User: What chemical problem does this site on the ribonuclease P protein component from Acidobacteriaceae bacterium pose for a 72-residue minibinder?

Target sequence: MVPLPPPHAKSRRVLRPPEFRQIYQTGIRMTSRYFTAFCLRESGSDPSRFGYTVPKAVGKAVERNRIRRRMKEAVRSRASSIPNDWAVVFNPRRSALDAPFEELCREVGRIFARCNAS

Starting binder: MSEEELEKIKEVEFREVMSFVYELAKKKGVKLTPSLKSKFEEIVLSGVGGLSEEEKEDFRNELYSIIDYFAQ

The predicted pose of the binder on its target:
């Protein structure tokens, strides 16, 4: 009998630097007005995982942190719409700083729908 | 704009953006192995095609942040 996996494997939920490199090198690039997403299908039955790379040139540290928080919240709002076994890295653009939040969420949902259709 | 005109624009933009990638990789000490070079060519090809100056800057910023993950 195969034992049930633990309900929360904390180390499996955070993308680490080698995983970012792998996603950039082997993932599919999908574009939005507000960001680019690199999407990699991972084998296994893991929940999908997300990473964020805010380019330094988009703004000062406070602005980049705000963009990161907005992206995380938009992803959280649409996380139920992506299937399991995806790793996604978002590269927000400067336009994400001022994007209407509803539009940001809609664009994330569009990316996740493309993952679901694949 | 015609498909032929768009294709010429894509070719010019591709060369310009790939030149940026080569120079940046050299500056940061990133070795563009054949597989990594091919991946950057794929990324750049997917992003070009009548970019405004703002869109070119956004694209360069994206590429800069990606290349950073491969720097030593």
């Amino acid at each position: 009998m195969v034992p049930l996996p633990p309900p929360h494997a904390k180390s499996r939920r955070v993308l680490r630097p080698p995983e970012f490199r792998q996603i950039y090198q082997t993932g599919i690039r999908m574009t939005s007005r507000y960001f680019t997403a690199f999407c990699l299908r991972e084998s296994g039955s893991d929940p999908s995982r997300f990473g964020y790379t805010v380019p330094k040139a988009v703004g000062k540290a406070v602005e980049r942190n705000r963009i990161r928080r907005r992206m995380k919240e938009a992803v959280r709002s649409r996380a139920s719409s992506i299937p399991n076994d995806w790793a996604v890295v978002f590269n927000p653009r400067r336009s994400a700083l001022d994007a209407p939040f509803e539009e940001l969420c809609r664009e994330v949902g569009r990316i996740f729908a493309r993952c679901n259709a694949s | 704009m015609s498909e032929e005109e768009l294709e010429k624009i894509k070719e010019v933009e591709f060369r310009e953006v790939m030149s940026f990638v080569y120079e940046l990789a050299k500056k940061k000490g990133v070795k563009l192995t054949p597989s990594l070079k091919s991946k950057f060519e794929e990324i750049v090809l997917s992003g070009v095609g009548g970019l405004s100056e703002e869109e070119k800057e956004d694209f360069r910023n994206e590429l800069y942040s990606i290349i950073d993950y491969f720097a030593q």

Model: The site spans helix, strand and loop, mixing aromatic rings with arginines and polar groups. A binder has to cover greasy surface while finding partners for the polar atoms it buries. This one approaches with its second and third helices. All structures here, and all verdicts on whether binding rises, falls or holds, are computed rather than measured.

User: What happens to binding with E62R? The binder's Glu62 forms a salt bridge with target Arg29, and hydrogen-bonds to and rests against target Thr36.

Model: Predicted binding decreases sharply, and no reliable pose emerges. Reversing the charge probably turns attraction to Arg29 into repulsion. The starting design remains the current lead.

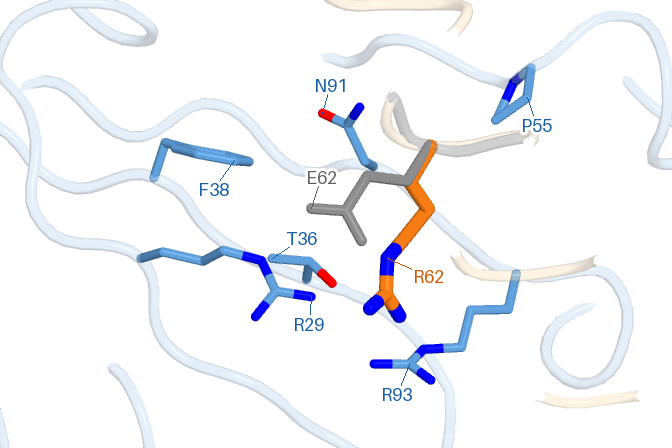
E62R laid onto the earlier pose near target Arg29 and Thr36, with the old side chain gray, the new one orange and target residues blue. Only one of the repeated predictions is pictured each time, with dashes for its possible hydrogen bonds; the description keeps to bonds found in a majority of the models.

User: Up, down or flat after F70L? The binder's Phe70 lies against target Arg21 and Tyr24.

Model: Far down, in the prediction. Leucine touches Arg21 and hydrogen-bonds to it through the binder's backbone, but misses Tyr24. The binder's Tyr69 also loses its hydrogen bond to Arg21 and its contact with target Thr53. A flat ring may be needed to span Arg21 and Tyr24.

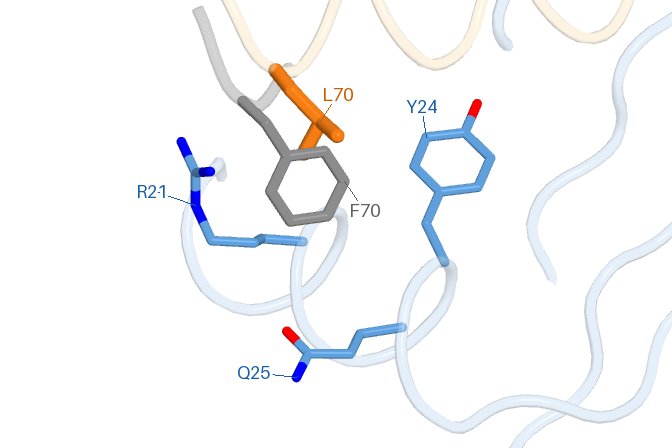
F70L beside target Arg21, Tyr24 and Gln25.

User: Does K39Y strengthen binding? The binder's Lys39 leans on target Gln25 and hydrogen-bonds to the backbone of target Gly27.

Model: No, predicted binding gets much weaker, with no trustworthy placement of the binder. A stiff ring probably cannot reach that backbone as a flexible, positively charged side chain does.

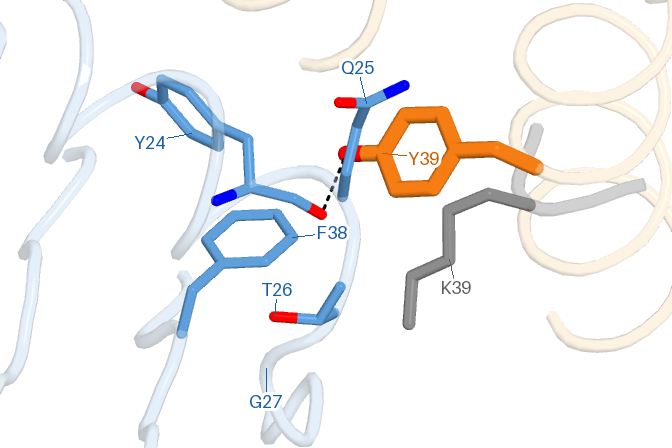
K39Y near target Tyr24, Gln25 and Gly27.

User: Is I66L bad news for binding? The binder's Ile66 sits against target Tyr24 and Phe38.

Model: Yes, modelled binding suffers badly, and the pose becomes uncertain. Leucine is just as large and greasy but branches farther from the backbone, so the fit against these rings seems to depend on shape.

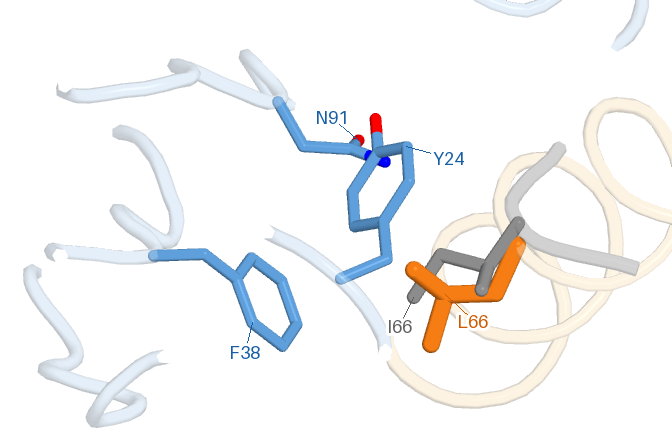
I66L with target Tyr24, Phe38 and Asn91.

User: Is Y69V affinity-enhancing, reducing or neutral? The binder's Tyr69 contacts target Pro17, Phe20, Arg21, Tyr24 and Thr53, and its backbone hydrogen-bonds to Arg21.

Model: Affinity-enhancing, as computed, so Y69V becomes the current lead. Valine keeps only the packing against Phe20, Arg21 and Tyr24, and the binder's Leu36 slips away from target Gln25. Lost contacts do not explain a gain, but a compact side chain may sit more comfortably here.

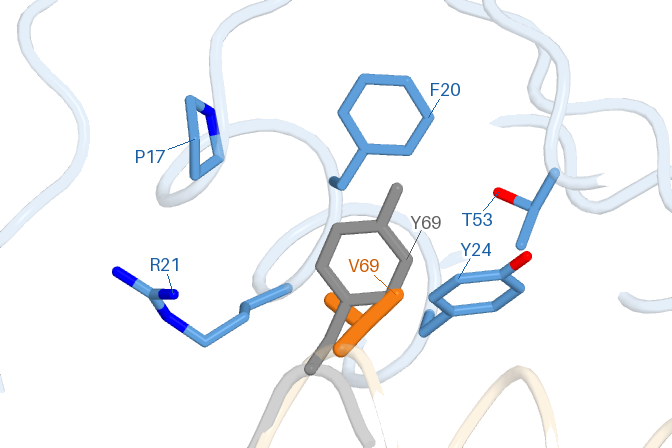
Y69V among target Pro17, Phe20, Arg21, Tyr24 and Thr53.

User: What does S35Y do to binding? The binder's Ser35 hydrogen-bonds to target Gln25.

Model: Binding is predicted to decrease. The pose shifts, with the tyrosine against target Arg29. Binder Lys31 and Leu32 gain backbone hydrogen bonds to Gln25, and binder Thr33 meets target Tyr24. However, binder Lys39 lets go of target Gln25 and Gly27, and binder Ile43 leaves target Phe38. The ring may be too bulky for the original arrangement.

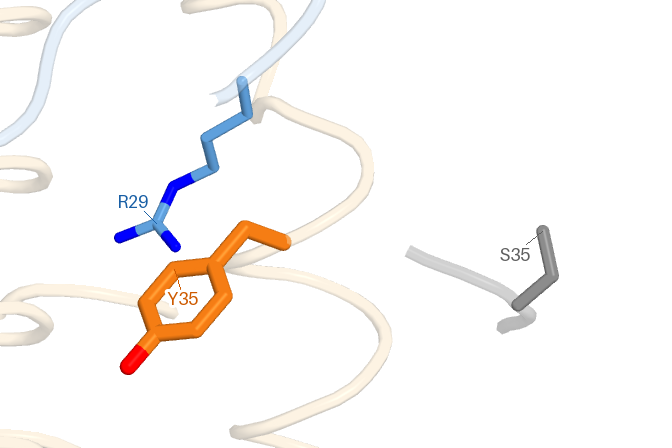
S35Y near target Arg29, with the old binder laid onto the new pose.

User: Up, down or flat with L36F? The binder's Leu36 now only grazes target Gln25.

Model: Down steeply, by prediction. Phenylalanine finds no lasting partner on the target. Binder Ser35 switches to bonding Gln25 through its own backbone, and binder Glu62 loses a contact with target Asn91. These small changes leave the size of the drop unexplained.

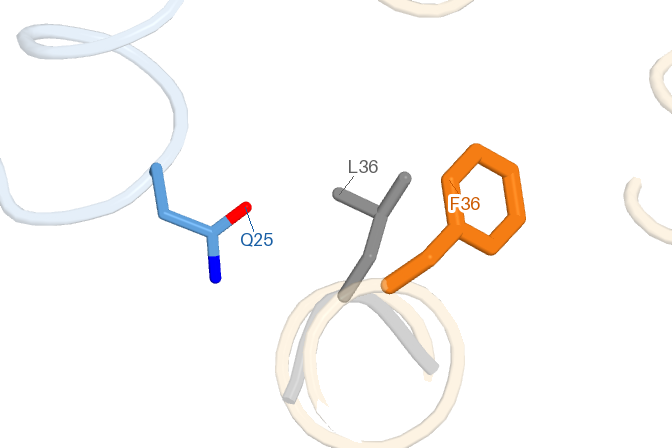
L36F near target Gln25.

User: Does E62Y strengthen binding? In the current lead, the binder's Glu62 pairs with target Arg29, hydrogen-bonds to target Thr36, and touches both Thr36 and target Asn91.

Model: No, computed binding is far weaker, without a dependable pose. A neutral ring fares poorly as well, suggesting that the carboxylate itself matters, beyond simply avoiding repulsion.

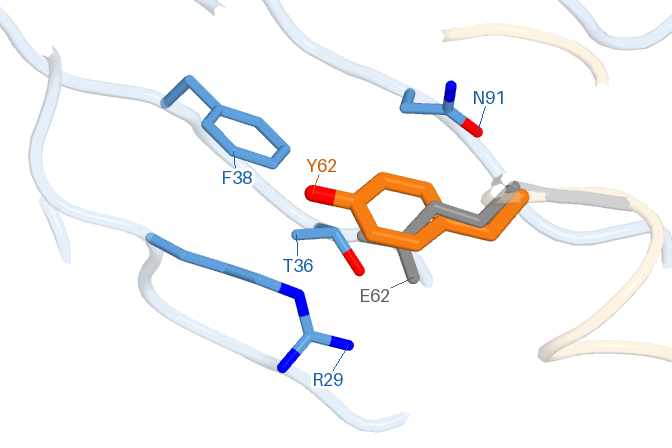
E62Y laid onto the earlier pose beside target Arg29, Thr36, Phe38 and Asn91.

User: Does F70Y hurt binding? The binder's Phe70 still covers target Arg21 and Tyr24.

Model: Yes, predicted binding suffers greatly. Tyrosine touches Arg21 and hydrogen-bonds to its backbone and to target Gln25. Binder Lys39 gains a bond to Gln25's backbone, and binder Asn61 meets target Pro55. Yet tyrosine, like leucine, loses Tyr24, so that contact may matter more than added hydrogen bonds.

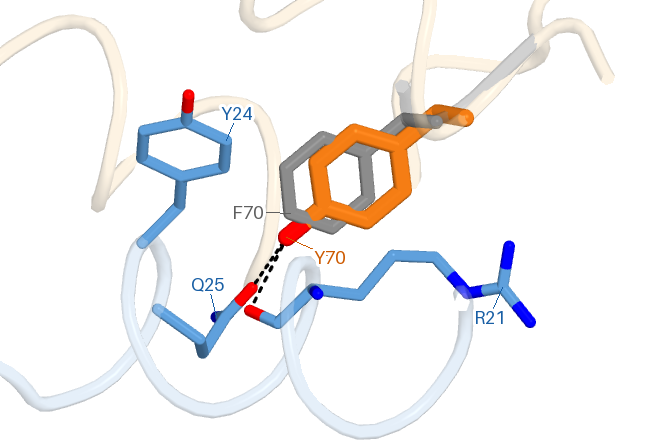
F70Y beside target Arg21, Tyr24 and Gln25.

User: How would you categorise N61F? The binder's Asn61 just brushes target Pro55, Ala57 and Val58.

Model: Strongly affinity-reducing in the model. The binder adopts a different pose, with the phenylalanine against target Val54, Arg64, Asn65 and Arg68. The large hydrophobic group may favor another patch at the expense of the original interface.

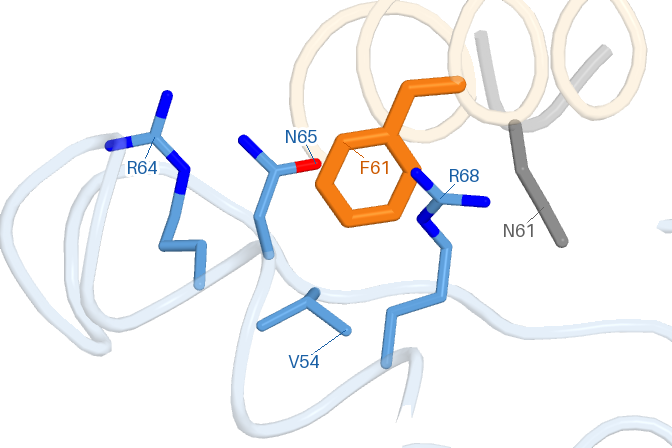
N61F near target Val54, Arg64, Asn65 and Arg68, with the old binder laid onto the new pose.

User: What happens with E62R now that the binder carries Y69V? Its Glu62 has the salt bridge to target Arg29 and the contacts with target Thr36 and Asn91.

Model: Predicted binding again decreases sharply, with no convincing pose. The mutation at position 69 evidently does not offset placing one arginine against another.

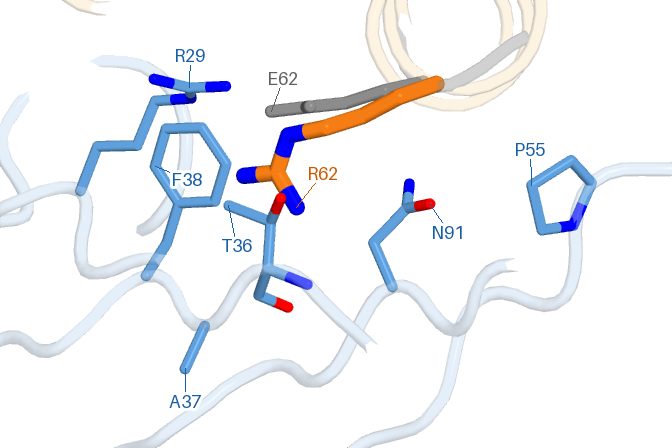
E62R laid onto the earlier pose near target Arg29, Thr36 and Asn91.

User: Up, down or flat after K39R? The binder's Lys39 rests on target Gln25 and bonds to the backbone of target Gly27.

Model: Up, as predicted, making Y69V+K39R the current lead. Arginine still rests on Gln25 and hydrogen-bonds to the backbones of target Tyr24, Gln25 and Gly27. Its guanidinium group has several donors, which likely suit the carbonyls exposed where this target helix ends. Binder Ser35 now bonds to Gln25 through its own backbone, and binder Asn61 settles against target Pro55.

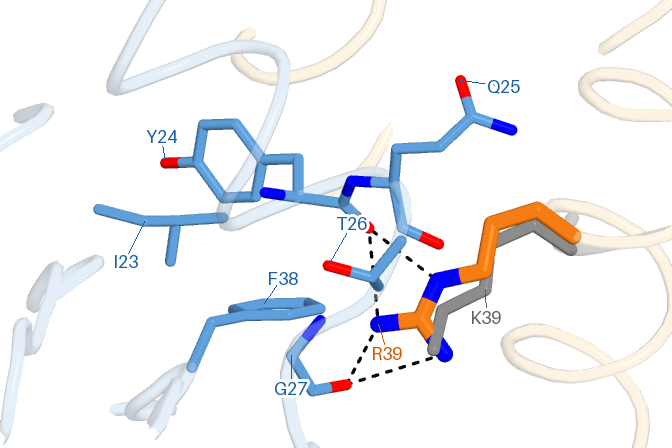
K39R beside target Tyr24, Gln25 and Gly27.

User: Does E11A strengthen binding? The binder's Glu11, in its first helix, has no persistent contact with the target.

Model: No, modelled binding gets much weaker. Alanine makes no contact either, but binder Ile43 loses target Phe38, binder Asn61 loses target Pro55, and binder Ser35 returns to its earlier bond with target Gln25. The cause is unclear, though it could involve the binder's fold or reduced attraction to an arginine-rich target.

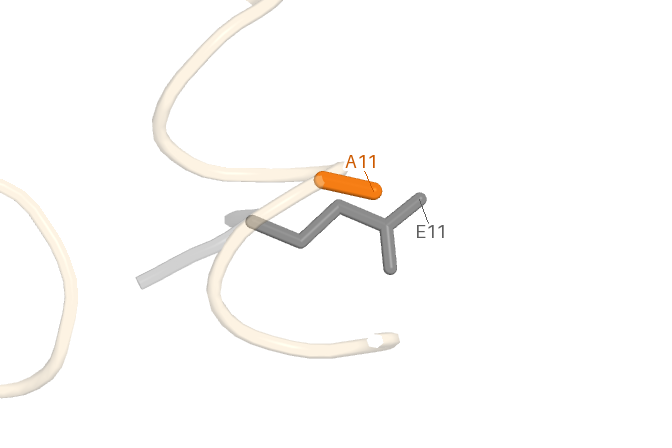
E11A, with no target residue close enough to draw.

User: Is K37L bad news? The binder's Lys37, in its second helix, has no regular partner on the target.

Model: No, the prediction is roughly neutral. Leucine stays clear of the target too, which probably explains the tolerance. The current lead keeps Lys37.

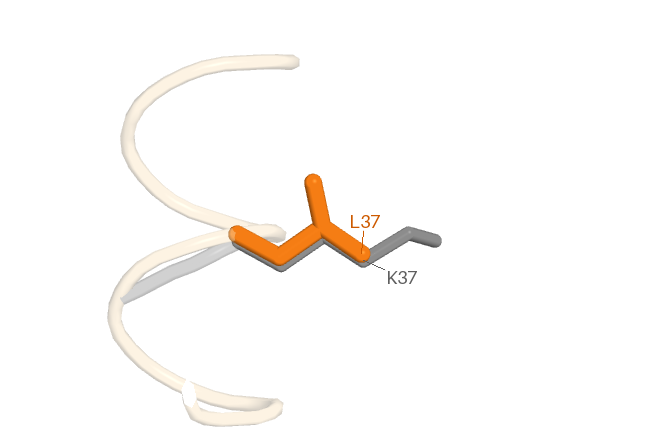
K37L, with no target residue near enough to show.

User: Which category fits R39F? The binder's Arg39 lies on target Gln25 and bonds to the backbones of target Tyr24, Gln25 and Gly27.

Model: Heavily affinity-reducing, by computation, and no credible pose remains. Phenylalanine cannot donate those hydrogen bonds. Together with the tyrosine result, this suggests a need for a flexible, positively charged donor.

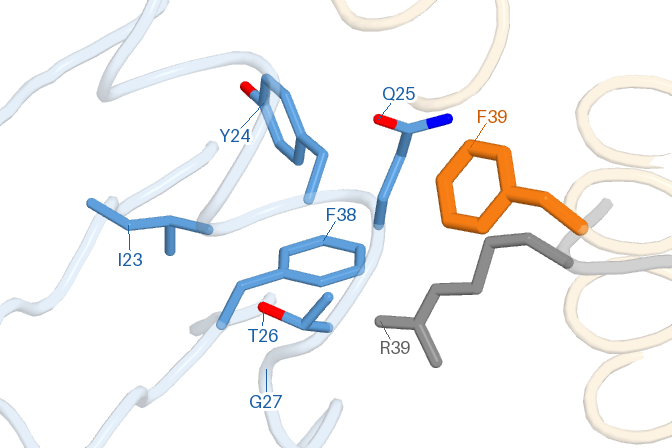
R39F near target Tyr24, Gln25 and Gly27.

User: What happens to binding with D68A? The binder's Asp68, in its third helix, makes no sustained contact with the target.

Model: Predicted binding stays about the same, so the mutation is not kept. Alanine also stays off the target. Binder Glu62 trades target Asn91 for Phe38, binder Tyr64 replaces Asn61 against target Pro55, binder Ser65 gains target Thr53, and binder Phe70 loses target Tyr24. These changes may cancel out, which also suggests that losing Tyr24 cannot be the whole explanation at position 70.

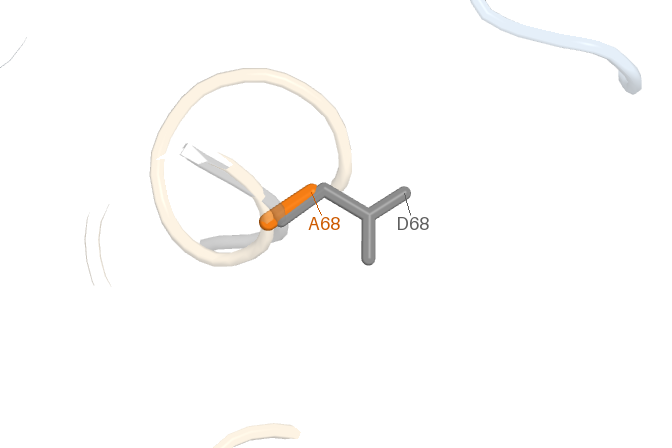
D68A, with no target residue within drawing range.

User: Which design is best overall, and what does this target want from a binder?

Model: The best is Y69V+K39R, with a confidently modelled interface and far better predicted binding than the start.

Final binder: MSEEELEKIKEVEFREVMSFVYELAKKKGVKLTPSLKSRFEEIVLSGVGGLSEEEKEDFRNELYSIIDVFAQ

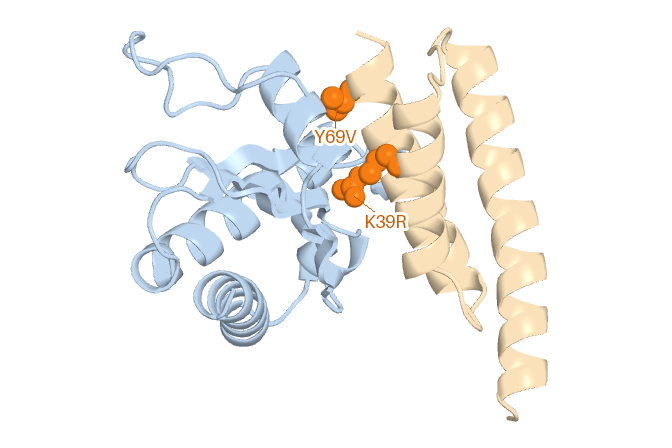
The final complex, with the target pale blue, the binder pale orange and the side chains changed by Y69V+K39R as orange spheres.

The predictions favor two polar anchors on the binder: Glu62 paired with target Arg29 and Thr36, and Arg39 bonding to the backbone of target Tyr24, Gln25 and Gly27. They also favor closely fitted hydrophobic side chains around target Tyr24: the binder's branched Ile66, compact Val69 and aromatic Phe70.

Small polar residues are preferred to rings at binder positions 35 and 61. Further contacts, never varied directly, come from binder Ile43 and Ser46 at target Arg29, binder Asp58 at target Arg93, and binder Ser65 at target Pro55 and Asn91.

The predictions argue against aromatic rings at binder positions 35, 36, 39, 61 and 62, a positive charge at 62, leucine at 66, and leucine or tyrosine at 70. Away from the interface, positions 37 and 68 tolerate the mutations tried, but Glu11 is best retained even though it makes no steady contact with the target.